# Designing a nanobody against the phosphocarrier protein HPr

The target was the phosphocarrier protein HPr from Halobacteria.

Target sequence: MERIVEVVPDAGLHARPASQLVQAANRFDSEITVGRAGGGDAVGANSMLAVTGLSIEHGESVRITADGDDAEAALDELEALLTTPVEDEEEDSE

Starting nanobody, numbered sequentially rather than by an antibody scheme: QVQLVESGGGLVQPGRSLRLSCAASGYTGRILDLAWYRQAPGKQRELVASIFVSDYTKYADSVKGRFTISRDNGKNTVYLQMNSLKPEDTAVYYCNVNGNDYWGQGTQVTVSS

The predicted pose of the binder on its target:
Amino acid sequence: MERIVEVVPDAGLHARPASQLVQAANRFDSEITVGRAGGGDAVGANSMLAVTGLSIEHGESVRITADGDDAEAALDELEALLTTPVEDEEEDSE
Amino acid sequence: QVQLVESGGGLVQPGRSLRLSCAASGYTGRILDLAWYRQAPGKQRELVASIFVSDYTKYADSVKGRFTISRDNGKNTVYLQMNSLKPEDTAVYYCNVNGNDYWGQGTQVTVSS
């Protein structure tokens, strides 16, 4: 089962968006991978190092795959993460 | 600022029930998923239950059939219904939002005769 998702968070698949994706992926039983939609490398979504190593930026599209009994729920969660801006980033501290 | 406030813990006898609550206040981002963790003395914090954006739920094997996670629709509140409590469930229980590394003070659950 797979989905194509455009990355919305400004940081791309780095820092907090990558951490959130990896932590969410680890809570599902499905085997989950992420890679560029155009092809090339696909890596396990359970490794922070592997995910950030893809060097995927804001506005790029990714292919997410999930295989397992909870695959649909996993894809729903990861799509929501990738299409939701990170709201706790402070751009202007007072 | 995000604040997580856990409540509902206490001292109970084995076989009894408790209902934990967690209120996430000051959170301005989208809450996608919620989870309960617990930490017993001398042990690592462990995942107990998760509820995801699709309302899909998952449980640690040690609590399946006894614990139920739920969330209040339209509010930032998550619950953990704990039935058939055992001494092994004794721990401080923490809630978590979106897998963040922010933690509240937790609520103590002690199951003992």

All structures and binding outcomes here were computed, and none was measured in an experiment.

## Trial 1

The predicted effect of G to W at position 99 on binding was favorable. In CDR3, the glycine had offered only a backbone hydrogen bond to target Q23. Tryptophan moved that bond to target Q20, hydrogen-bonded to E77, and lay against Q20, E77, A80 and L81. Covering this helical surface apparently outweighed the packing lost by binder R30 and L32. The mutation was kept.

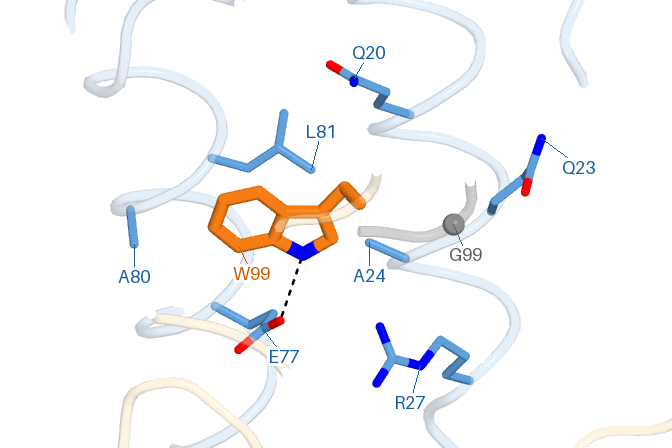
G to W at position 99, with the old side chain gray, the new one orange, and target residues including Q20, E77 and L81 blue. Each close-up shows one of several predicted models, with close polar atoms joined by dashes; the description keeps to bonds found in a majority of the models.

## Trial 2

Two CDR2 mutations, S to K at position 50 and S to R at position 54, were flagged for a large predicted loss of affinity. Binder S50 had hydrogen-bonded to target R27, and binder S54 had touched target D76. No reliable complex emerged. Lysine may have repelled target R27, but it was not tested alone.

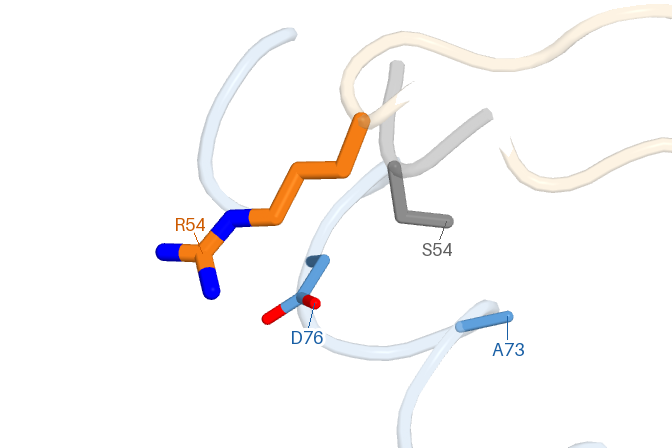
S to R at position 54, near target A73 and D76.

## Trial 3

F to Y at position 52, S to R at position 54, W to F at position 99 and D to T at position 101 made what was probably a better binder, by prediction. In CDR2, Y52 retained the ring's packing and added a hydrogen bond to target R27, while R54 formed a salt bridge with target D76. In CDR3, F99 settled against target Q23, A24, R27, E77 and L81. Binder T101 replaced a salt bridge to target R16 with hydrogen bonds to R16 and Q20. All four were carried forward, their separate contributions unknown.

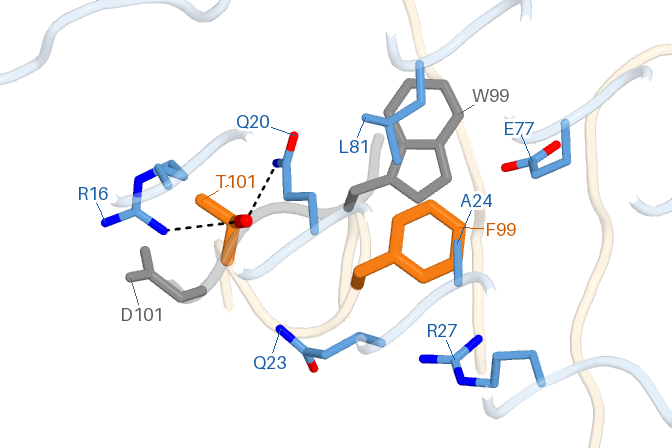
W to F at position 99 and D to T at position 101, with target R16, Q20, R27 and L81.

## Trial 4

With T to R at position 28, D to E at position 33, Y to I at position 52 and F to D at position 99, the complex was predicted to form far less readily. The nanobody could not be placed reliably. Both rings that had covered target R27 and E77 were gone, and an aspartate near E77 may have added repulsion.

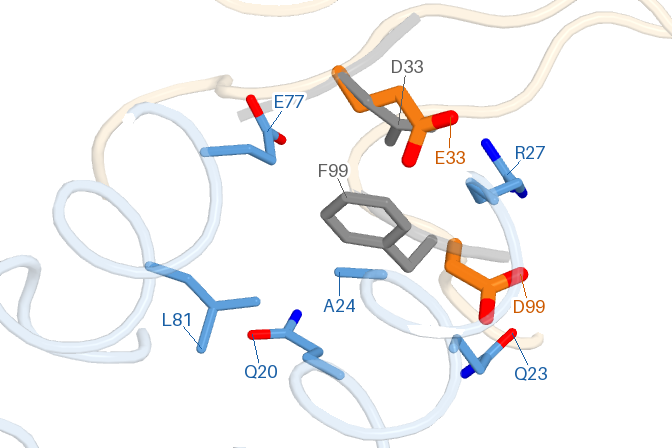
F to D at position 99 and D to E at position 33, laid onto the earlier pose beside target R27, E77 and L81.

## Trial 5

Following Y to W at position 56 and N to D at position 98, the target was expected to be bound less well than by the best design so far. In CDR2, Y56 had rested on target F28 and A73. The larger ring left F28 for target E72 and a hydrogen bond to D76, perhaps a poor exchange for aromatic packing. Binder position 98 only grazed target Q20 either way.

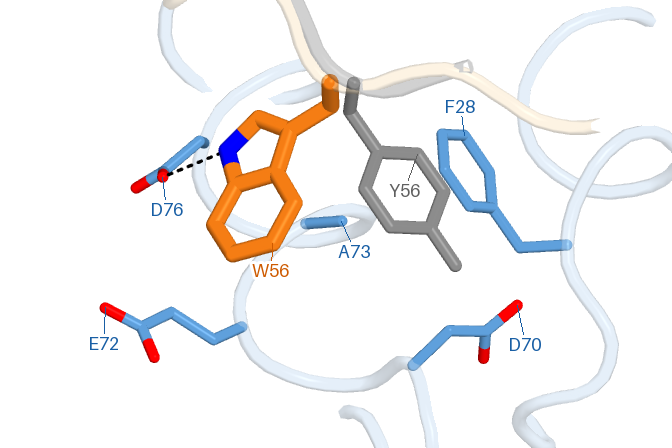
Y to W at position 56, with target F28, E72, A73 and D76.

## Trial 6

The computed effect of T to K at position 28 was roughly neutral. This CDR1 residue went from brushing target E87 to forming a salt bridge with E90. Charge pairs exposed to water often add little, which may have applied on the target's acidic tail. The mutation was not kept.

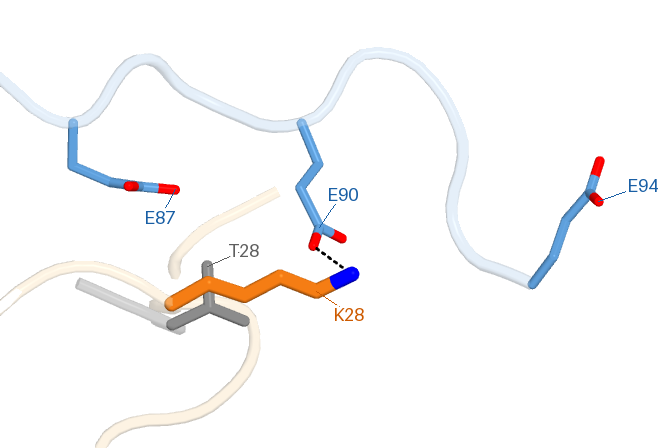
T to K at position 28, near target E87, E90 and E94.

## Trial 7

T to D at position 28, D to S at position 33, R to A at position 54 and T to V at position 101 were flagged for a predicted loss of affinity. Binder S33 and A54 gave up salt bridges to target R27 and D76, respectively. Binder V101 lacked the hydroxyl for bonding to target R16 and Q20, and binder D28 found no steady partner. The combined loss of polar contacts was the likely cause.

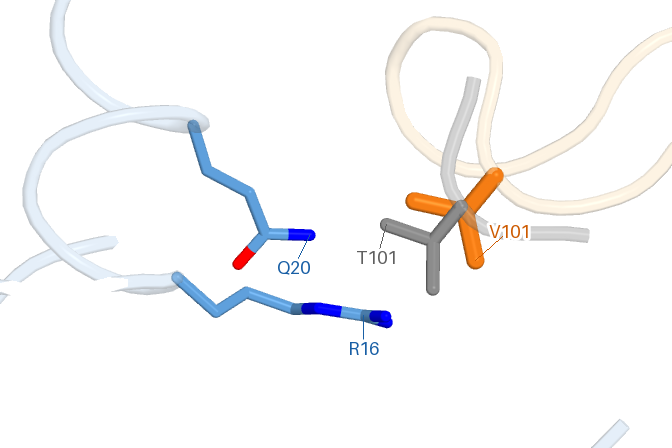
T to V at position 101, beside target R16 and Q20.

## Trial 8

N to S at position 98 was probably a neutral change, according to the prediction. Both CDR3 side chains hardly reached target Q20. Binder N96 and N100 gained hydrogen bonds to target R27, perhaps offset by lost contacts with target Q23 and A80. The best design so far stood.

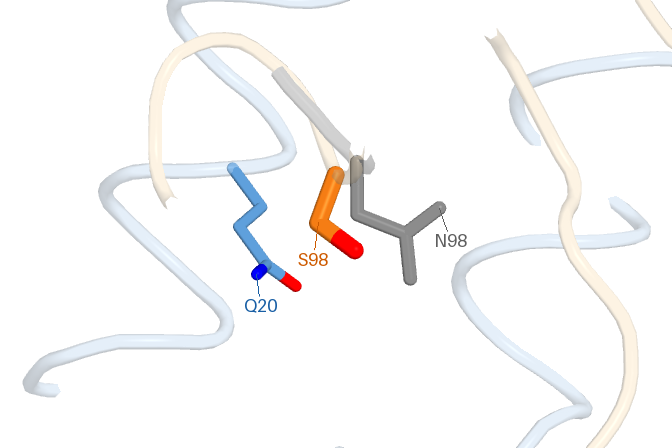
N to S at position 98, near target Q20.

## Trial 9

With L to F at position 32, R to I at position 54, Y to L at position 56 and N to R at position 100, the modelled complex formed far less readily. Binder F32 and I54 added packing on target T84 and A73, respectively. However, salt bridges to target D76 and D29, hydrogen bonds to Q23, and binder position 56's contact with target F28 disappeared. Extra nonpolar contact seemed unable to replace them.

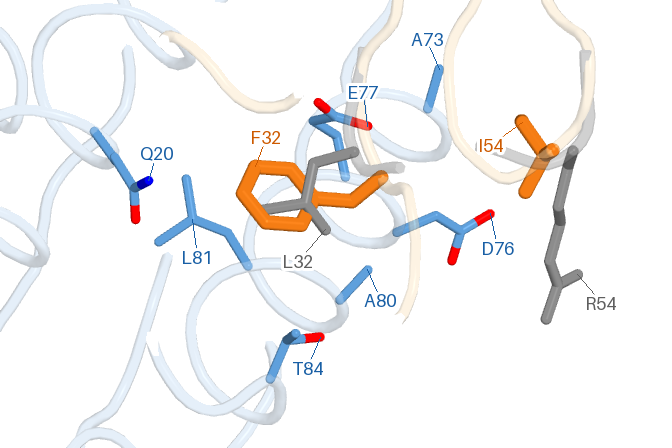
L to F at position 32 and R to I at position 54, with target A73, D76, A80 and T84.

## Trial 10

Following D to K at position 33, the target was predicted to be bound far more weakly. The CDR1 aspartate had paired with target R27. Lysine paired with target E77 instead, but put a positive charge beside R27. The nanobody shifted, and its Y37 and Y52 lost their hydrogen bonds to that arginine. Disturbing target R27 apparently cost more than the new salt bridges, including one from binder R30 to target E79, returned.

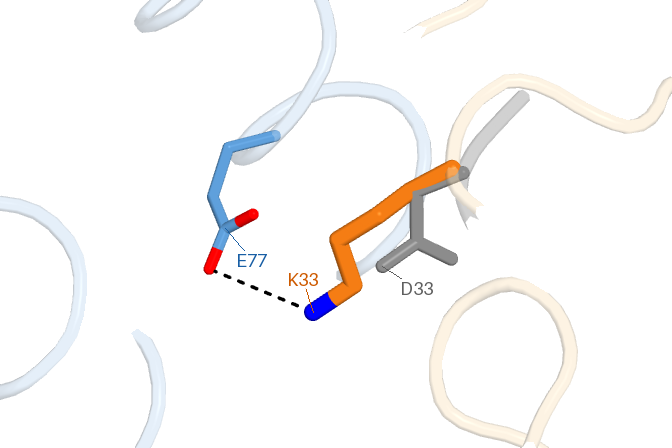
D to K at position 33 near target E77, with the old binder laid onto the new pose.

## Trial 11

The predicted effect of Y to F at position 27, G to A at position 29, Y to I at position 52 and Y to N at position 102 was strongly detrimental. The two CDR1 replacements maintained contact with target E87. Binder I52, however, lost both packing and hydrogen bonding to target R27, binder V53 lost its backbone bond to target E77, and binder N102 let go of target E89. Any of these losses could have contributed.

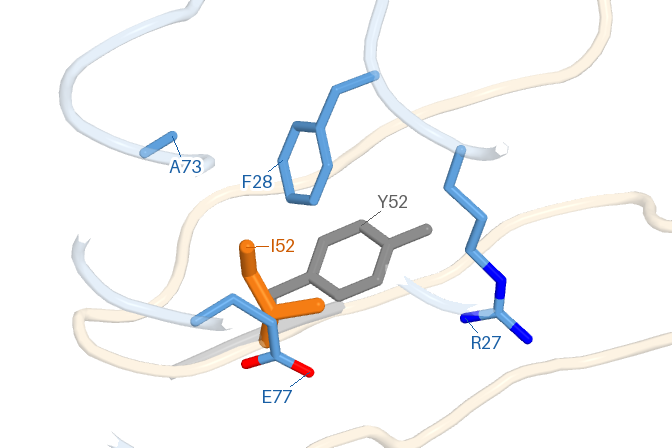
Y to I at position 52, with target R27, F28 and E77.

## Trial 12

G to S at position 29 with N to S at position 98 probably made a better binder, as modelled. In CDR1, S29 kept the backbone hydrogen bond to target E87 and added another through its hydroxyl. Binder S98 remained peripheral. Target R27 gained a bond from binder N96 while losing those from binder D33 and Y37. Because S98 alone had been neutral, S29 was the likelier source of the gain. Both were kept.

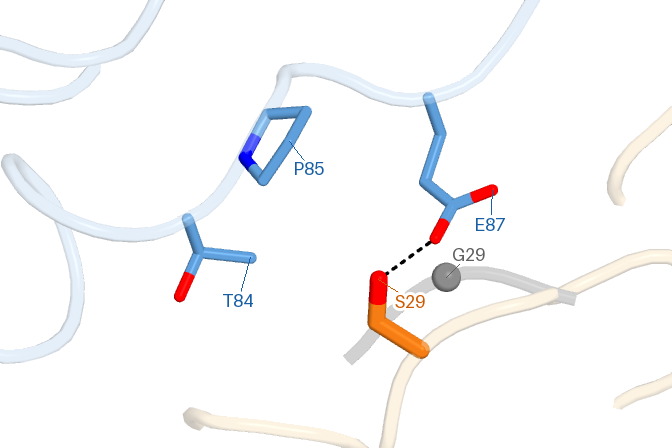
G to S at position 29, near target T84, P85 and E87.

## Trial 13

With S to N at position 98 and F to L at position 99, the complex was expected to form less readily. Leucine still touched target A24, R27 and L81 and reached Q20, but lost Q23 and E77. Since exchanging asparagine and serine at binder position 98 had mattered little before, the missing broad ring was the more plausible cause.

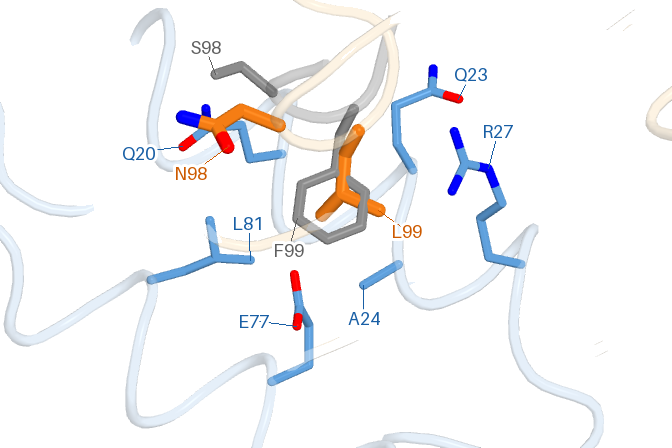
F to L at position 99 and S to N at position 98, with target Q20, Q23, R27 and E77.

## Trial 14

Following Y to L at position 52, predicted binding was far weaker than for the best design so far. Leucine preserved contact with target F28 and E77 but neither packed against nor hydrogen-bonded to R27. A restored salt bridge from binder D33 did not compensate. This single mutation suggested that a flat ring suited the target arginine much better than a branched side chain did.

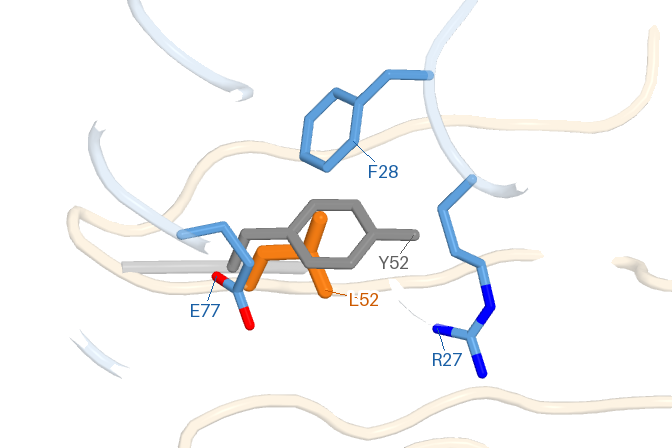
Y to L at position 52, beside target R27, F28 and E77.

## Trial 15

The computed effect of T to N at position 28, S to H at position 29, V to K at position 53 and F to T at position 99 was severely detrimental. Binder T28 and S29 had hydrogen-bonded to target E87, while binder V53 and F99 had packed around target E77. No dependable binding arrangement remained, so the contacts could not show which mutation mattered most.

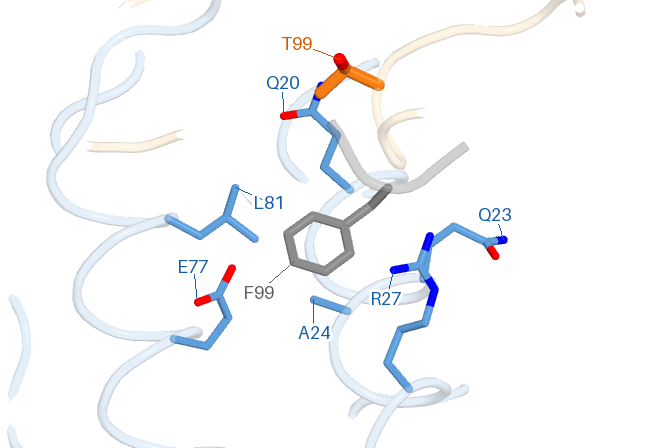
F to T at position 99, laid onto the earlier pose near target A24, R27, E77 and L81.

## Trial 16

V to Q at position 53, Y to W at position 56, K to L at position 58 and N to R at position 96 were flagged for a large predicted loss of affinity. Again the placement was uncertain. Leucine could not reproduce binder K58's salt bridges to target D29 and D70, and arginine may have repelled target R27, to which binder N96 had bonded.

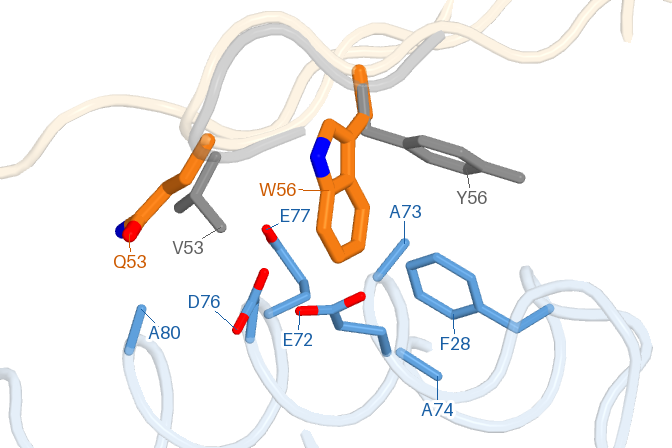
V to Q at position 53 and Y to W at position 56, laid onto the earlier pose near target F28, A73, D76 and E77.

## Trial 17

G to R at position 26 with A to V at position 35 probably made a worse binder, by prediction. Before and after, these CDR1 positions only skimmed target E87 and R27, respectively. Elsewhere, binder N96 and Y102 lost hydrogen bonds while binder D33 regained its salt bridge, so the contacts gave no clear explanation.

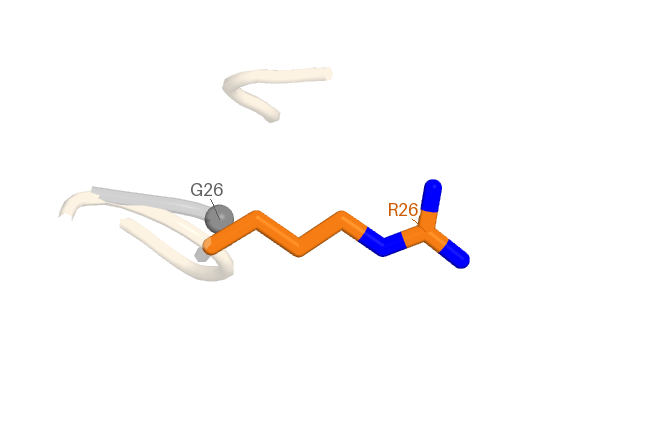
G to R at position 26, with no target residue close enough to draw.

## What the target wanted from a binder

The best design overall came from trial 12 and was predicted to bind far better than the start. It carried S29, Y52, R54, S98, F99 and T101.

Final sequence: QVQLVESGGGLVQPGRSLRLSCAASGYTSRILDLAWYRQAPGKQRELVASIYVRDYTKYADSVKGRFTISRDNGKNTVYLQMNSLKPEDTAVYYCNVSFNTYWGQGTQVTVSS

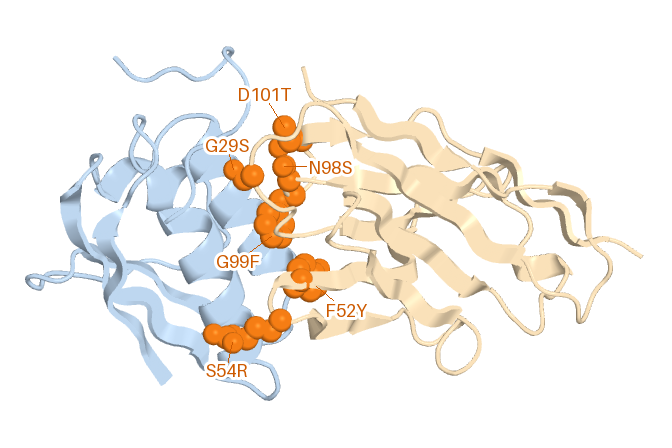
The final complex, with the target pale blue, the binder pale orange, and side chains that differ from the start as orange spheres.

The predictions favored aromatic rings at binder positions 52 and 99, covering the target's helices around R27 and E77. Tyrosine at 52 had the clearest support. Beside this core, binder L32 and V53 supplied nonpolar packing, and binder Y56 rested on target F28.

Around the edge, the favored design placed positive side chains against acids: binder R54 at target D76, and binder K58 at target D29 and D70. Small hydroxyl side chains supplied hydrogen bonds, from binder S29 to target E87 and from binder T101 to target Q20. These preferences came from grouped mutations and were less certain.

The predictions argued against replacing either central ring with an aliphatic side chain, putting positive charge beside target R27, or trading several polar contacts for nonpolar ones. An extra salt bridge to the target's acidic tail brought no predicted benefit.